Target: subtilisin inhibitor 1, from Triticeae

Target sequence: MSTAKTSWPEVVGWPAAQAVTQVGTDRPDVAIEVLPSGTNVTPGFSNKRVRVFFDGTGSVEATPTVG

Starting minibinder: QKKFSKKFLRRFFSKFSKREADALLIFIESSVDFLKAAKDKKKRRRLAKLFMKTLIDLAKRSGLKDKKELRKYRRVFKDIYEEVLKQ

All structures and binding outcomes here are computational predictions, and none has been measured.

## Step 1: position 26

Mutating the binder's Ile26 to His lowers predicted affinity. On helix 2, the isoleucine rests against target Phe54 and Gly56, whereas the variant cannot be placed reliably. A polar imidazole may be a poor substitute for an aliphatic side chain here.

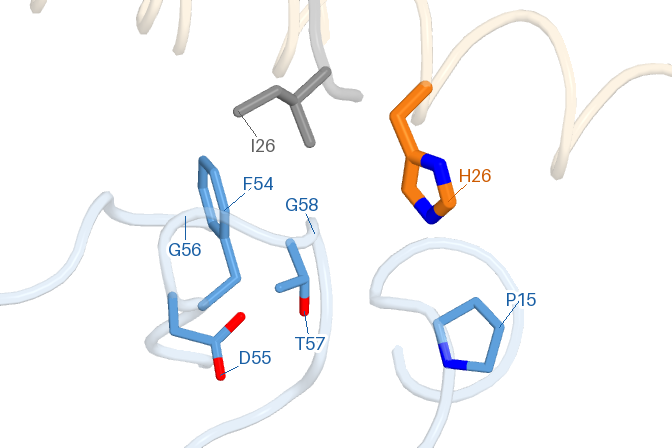
Ile26 to His, with the old side chain gray, the new one orange, and target residues including Phe54 and Gly56 blue. In every panel, a dashed line is a polar contact in that particular model; only those that persist from model to model count as bonds in the text.

## Step 2: position 50

Leu50 to Phe, on binder helix 3, ranks better and becomes the incumbent. The leucine touches target Val20; the ring keeps that contact and reaches target Ile32. The wider hydrophobic coverage may explain the gain, although binder Phe27 loses touch with Val20.

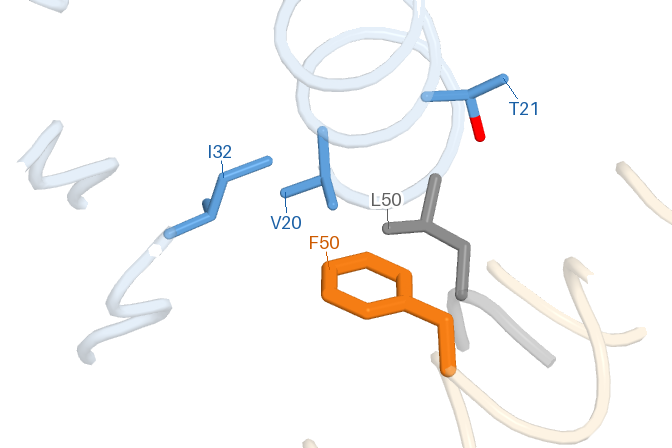
Leu50 to Phe beside target Val20, Thr21 and Ile32.

## Step 3: positions 26 and 57

Together, Ile26 to Leu and Asp57 to Arg are predicted to impair binding. Leu26 keeps target Gly56 but loses Phe54. Asp57 has no stable partner, while the arginine meets target Ala31 and hydrogen-bonds to the Ile32 backbone. Losing Phe54 may outweigh these additions, but neither mutation is tested alone.

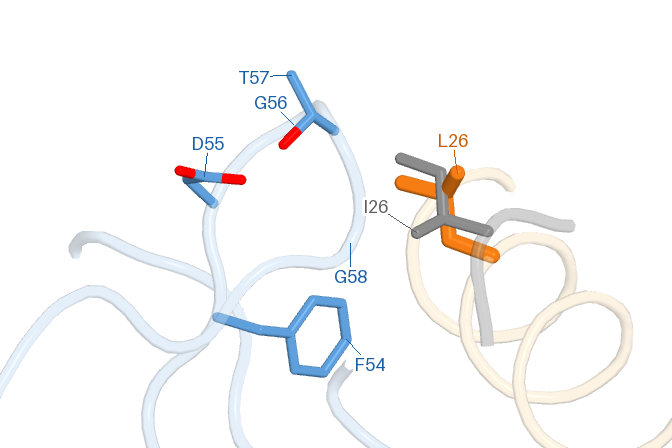
Ile26 to Leu near target Phe54, Gly56 and Gly58.

## Step 4: positions 19, 30, 50 and 51

With Arg19 to His, Ser30 to Leu, Phe50 to Trp and Phe51 to Met, predicted affinity is much lower. In the incumbent, Arg19 and Ser30 hydrogen-bond to the target backbone at Ser37 and Ala17, and the phenylalanines cover target Ala17, Val20 and Ile32. No dependable complex emerges, and the damage cannot be assigned to one mutation.

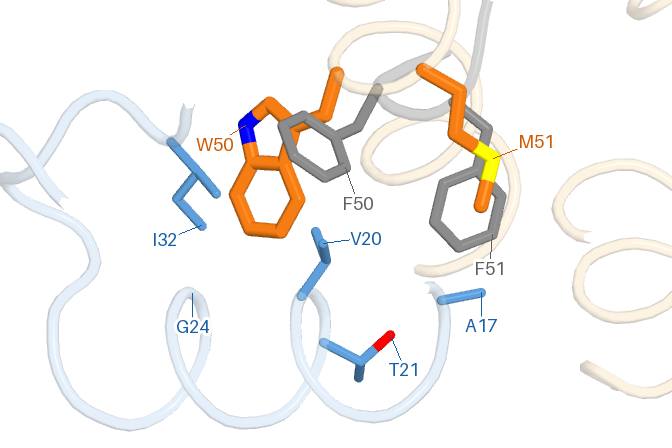
Phe50 to Trp and Phe51 to Met, with target Ala17, Val20 and Ile32.

## Step 5: position 54

The binder's Thr54 to Ser ranks far worse. The threonine sits against target Val34, and with serine the binding mode becomes uncertain. Serine keeps the hydroxyl but lacks the methyl group, which suggests that this small piece of nonpolar packing matters.

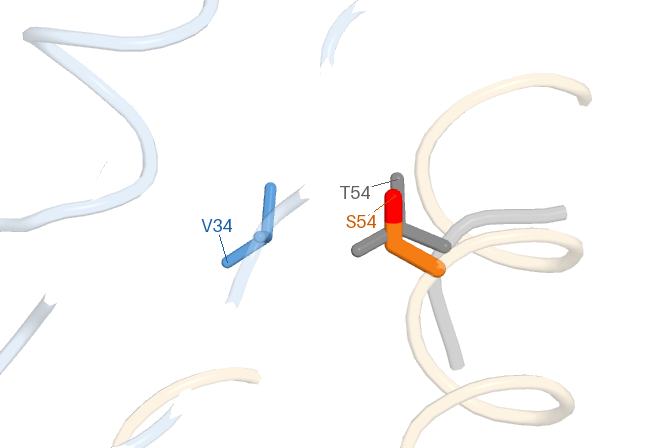
Thr54 to Ser opposite target Val34.

## Step 6: positions 27, 31, 47 and 58

Combining Phe27 to Arg, Ser31 to Glu, Leu47 to Gly and Leu58 to Gln is predicted to impair binding severely. Phe27 covers target Ala16, Ala17 and Val34, Ser31 grazes Ala17, and the leucines meet target Thr21 and Pro36, respectively. The variant finds no convincing placement, plausibly because so much hydrophobic surface is removed.

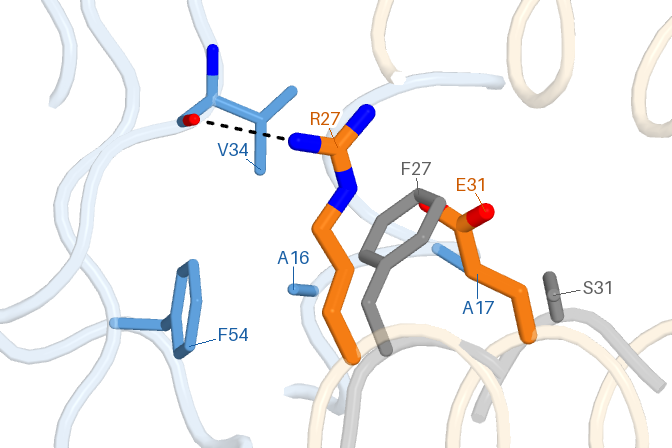
Phe27 to Arg and Ser31 to Glu near target Ala16, Ala17 and Val34.

## Step 7: positions 30, 50, 58 and 61

A variant carrying Ser30 to Tyr, Phe50 to Trp, Leu58 to Phe and Arg61 to Met ranks far worse. It enlarges the side chains facing target Ala17, Val20, Ile32 and Pro36, and removes a salt bridge to target Glu33. Crowding is a possible cause, but the modelled complex is too uncertain to show it.

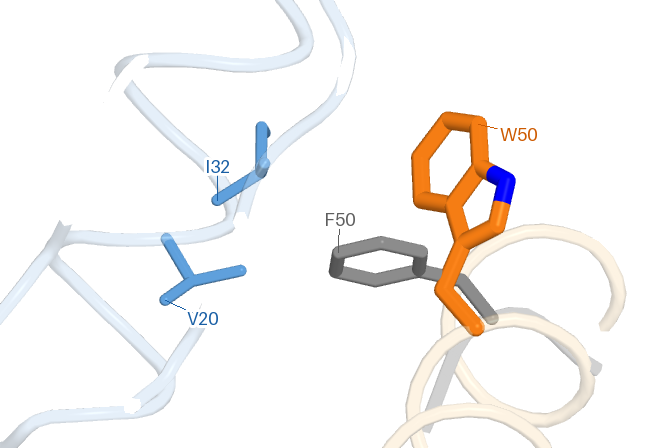
Phe50 to Trp, overlaid on the earlier design's pose, with target Val20 and Ile32.

## Step 8: positions 31 and 34

After Ser31 to Ile and Phe34 to His, predicted affinity is much lower. Ser31 only brushes target Ala17, while binder Phe34 lies against target Gln18 and Thr21. The new contacts cannot be established; added bulk at 31 or a more polar ring at 34 could be responsible.

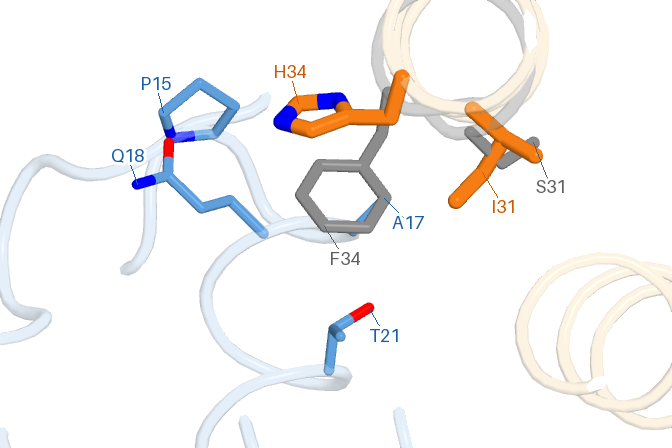
Phe34 to His and Ser31 to Ile, superimposed on the earlier design's pose, near target Ala17, Gln18 and Thr21.

## Step 9: positions 20 and 30

Glu20 to Trp and Ser30 to Gln, both on helix 2, are predicted to improve binding and are carried forward. Glu20 has no lasting contact, whereas the tryptophan lies against target Pro36 and Thr39. Gln30 keeps the serine's hydrogen bond to the target's Ala17 backbone, adds bonds to the Ala16 and Gly58 backbone, and touches Pro15.

Elsewhere, binder Arg19 gains a hydrogen bond to target Thr39, Phe27 regains target Val20, and Ile26 loses target Gly56. Aromatic rings suit proline, and a longer amide can bridge backbone groups, so either mutation or both may help.

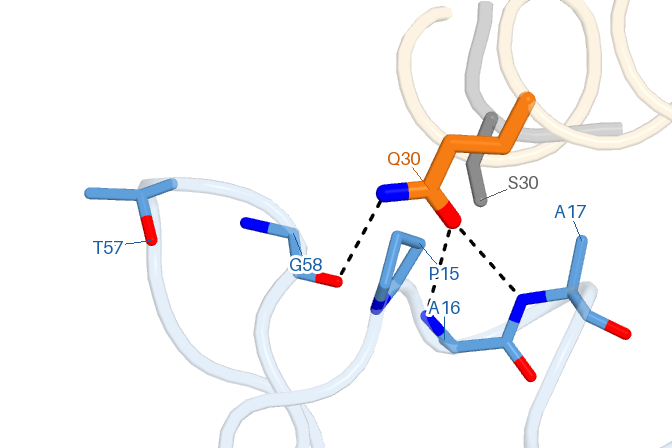
Ser30 to Gln among target Pro15, Ala16, Ala17 and Gly58.

## Step 10: position 61

Arg61 to Phe ranks about the same, so the incumbent stays. The ring gives up the salt bridge to target Glu33, keeps Leu35, and reaches Thr39 and Val41. The new packing may compensate, or the salt bridge may be worth little.

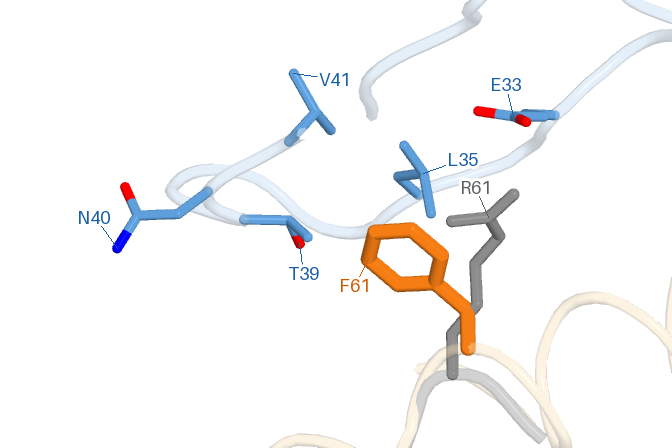
Arg61 to Phe with target Glu33, Leu35, Thr39 and Val41.

## Step 11: positions 31 and 57

Pairing Ser31 to Ile with Asp57 to Asn lowers predicted affinity. Like the serine, Ile31 only skims target Ala17, and Asn57 makes a marginal contact with target Ile32 where the aspartate has no steady one. Although binder Phe50 and Arg61 also shift their contacts, nothing clearly explains the decline.

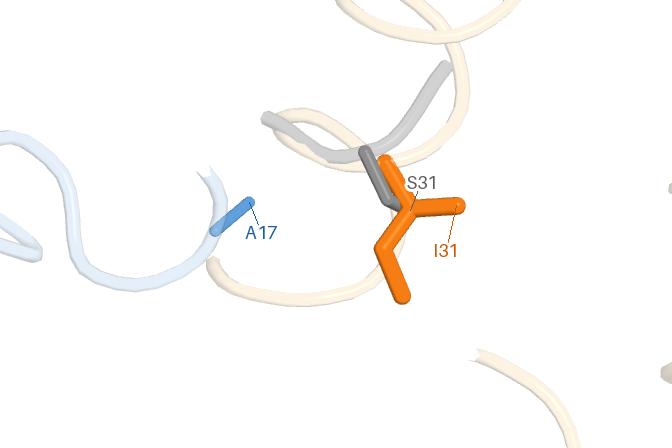
Ser31 to Ile next to target Ala17.

## Step 12: position 43

Lys43 to Arg leaves predicted affinity essentially unchanged and is not kept. Neither side chain engages the target consistently from this helix 3 position, and the positive charge is conserved.

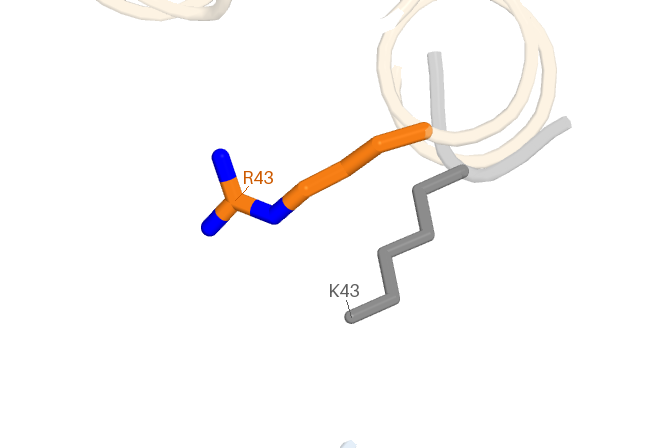
Lys43 to Arg, with no target residue close enough to draw.

## Step 13: position 61

Arg61 to Ser ranks better, giving a new incumbent. The salt bridge to target Glu33 disappears and only a slight touch on Leu35 remains, while binder Leu58 gains contact with target Val34. Since phenylalanine is also tolerated, the salt bridge appears dispensable. A small residue may let the neighbouring part of helix 3 settle better.

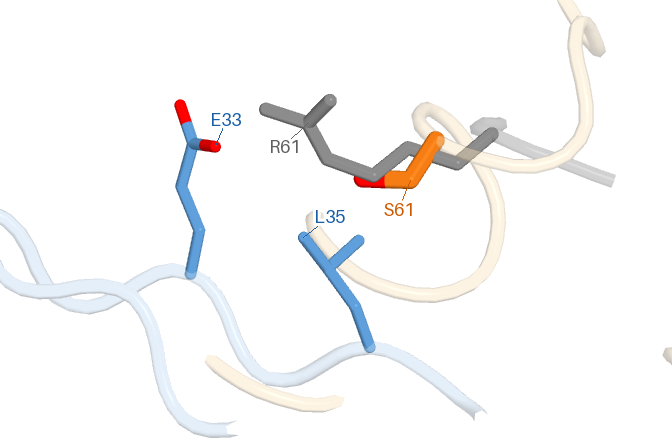
Arg61 to Ser beside target Glu33 and Leu35.

## Step 14: positions 51 and 58

Phe51 to Lys with Leu58 to Val is predicted to impair binding sharply. The original residues contact target Ala17 and Val34, respectively, and the variant has no trustworthy bound arrangement. Burying a charge on a nonpolar patch is probably costly, though the shorter valine, a weaker helix former, may contribute.

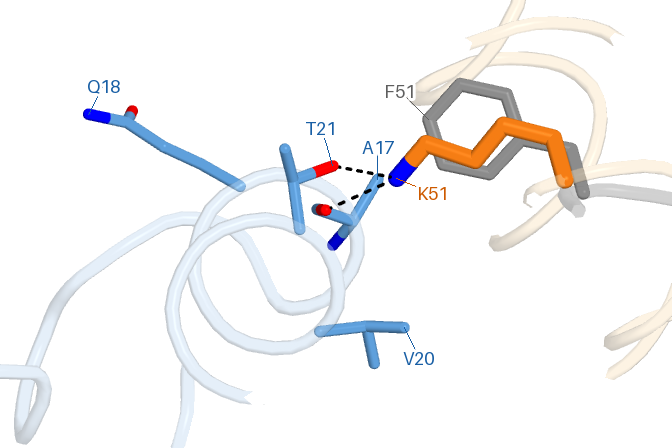
Phe51 to Lys facing target Ala17, Gln18, Val20 and Thr21.

## Step 15: positions 23, 27, 54 and 58

With Ala23 to Leu, Phe27 to Glu, Thr54 to Val and Leu58 to Glu, the binder ranks far worse. Ala23 fits against target Pro36 and Phe54, and the other three all meet target Val34. The variant's placement is unresolved. Carboxylates beside a valine and extra bulk at 23 are both plausible penalties.

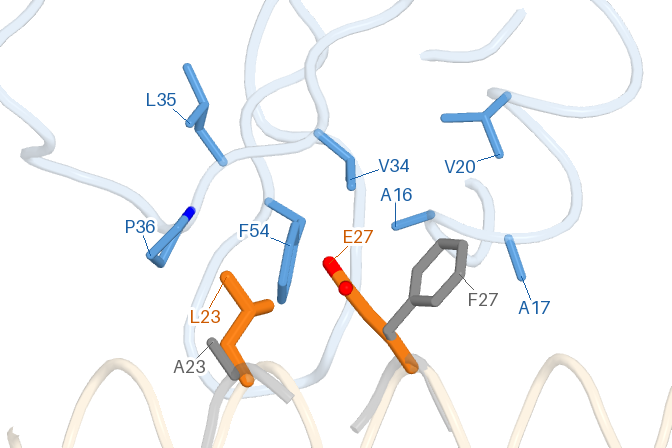
Phe27 to Glu and Ala23 to Leu, overlaid on the earlier design's pose, with target Val20, Val34, Pro36 and Phe54.

## Step 16: positions 19 and 58

For Arg19 to Leu plus Leu58 to Phe, predicted affinity is much lower. Leu19 still touches target Pro36 but cannot make the arginine's hydrogen bonds to Thr39 and the Ser37 backbone. Phe58 keeps target Val34 and adds Pro36, and binder Trp20 and Phe50 gain packing too. The lost hydrogen bonds may outweigh all this, although a cost from the larger residue at 58 cannot be excluded.

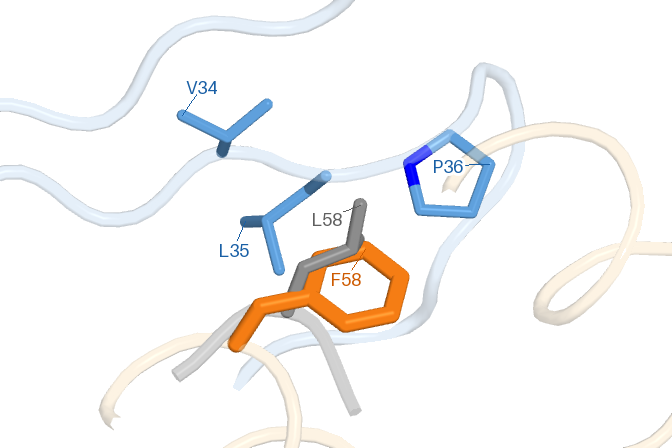
Leu58 to Phe alongside target Val34, Leu35 and Pro36.

## Step 17: positions 26, 34, 50 and 57

Ile26 to Leu, Phe34 to Val, Phe50 to Leu and Asp57 to Arg together give higher predicted affinity, and all four enter the incumbent. Leu26 holds target Phe54 and adds Gly58. Binder residue 34 trades target Gln18 and Thr21 for Ala17. Leu50 releases target Thr21 and Ile32 but keeps Val20, which binder Phe51 now also reaches. Where Asp57 only grazes target Ile32, the arginine bonds to its backbone and meets Ala31. Binder Leu58 loses target Val34.

The same mutations at 26 and 57 rank worse in step 3, where contact with target Phe54 is lost, so their value seems to depend on the surrounding residues.

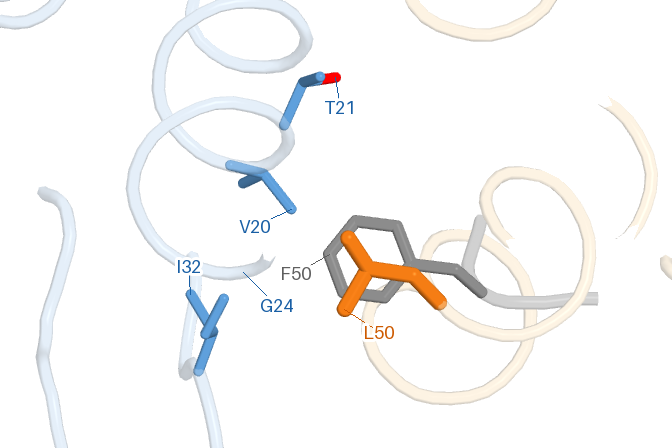
Phe50 to Leu near target Val20, Thr21, Gly24 and Ile32.

## Step 18: positions 30 and 54

Gln30 to Ile combined with Thr54 to Trp ranks far worse. Isoleucine's side chain cannot replace the hydrogen bonds to the target backbone at Ala16, Ala17 and Gly58, and tryptophan is probably too large for the threonine's place against target Val20 and Val34. No reliable complex is available to separate these explanations.

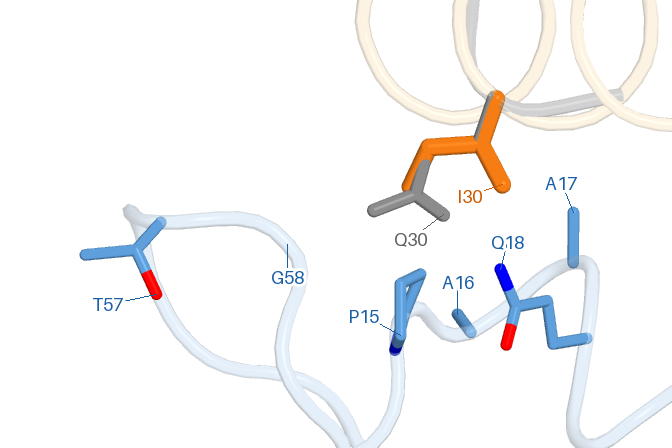
Gln30 to Ile, superimposed on the earlier design's pose, with target Pro15, Ala16, Ala17 and Gly58.

## The resulting design

The incumbent from step 17 is the best overall and ranks far better than the start. It carries Glu20 to Trp, Ile26 to Leu, Ser30 to Gln, Phe34 to Val, Asp57 to Arg and Arg61 to Ser, with position 50 back at leucine. Its interface is predicted with confidence.

Final sequence: QKKFSKKFLRRFFSKFSKRWADALLLFIEQSVDVLKAAKDKKKRRRLAKLFMKTLIRLAKSSGLKDKKELRKYRRVFKDIYEEVLKQ

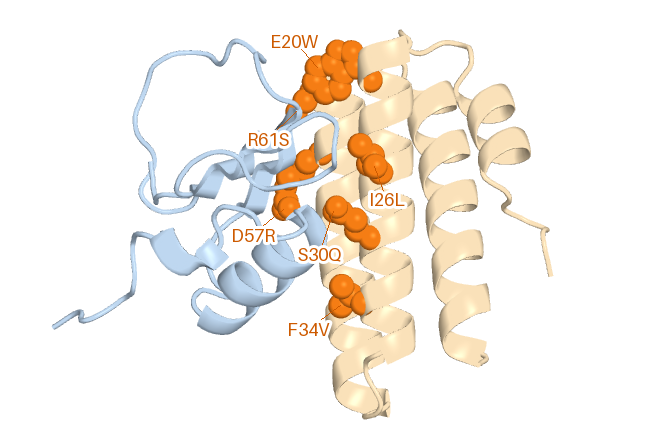
The final complex, with the target pale blue, the binder pale orange, and side chains that differ from the start as orange spheres.

## What this target wants

The predictions favor a largely nonpolar centre on binder helices 2 and 3. Phe27, Leu47, Leu50, Phe51 and Thr54 cover the target's surface around Ala17, Val20, Thr21 and Val34, while a small Ala23 and an aliphatic residue at 26 meet target Phe54. Position 50 accepts Leu or Phe, depending on context.

Around that centre, they favor long polar side chains that reach the target backbone: Arg19 to Ser37's, Gln30 to that of Ala16, Ala17 and Gly58, and Arg57 to Ile32's. Binder Trp20 adds a ring against target Pro36. Support for these four comes from combined mutations, whereas serine at 61 ranks better than arginine on its own.

The clearest things to avoid in the binder are histidine at 26 and serine at 54. Combined mutations also caution against charges at 27, 51 or 58, bulky rings at 54 or 58, tryptophan at 50, isoleucine at 31, and giving up the hydrogen bonds at 19 or 30.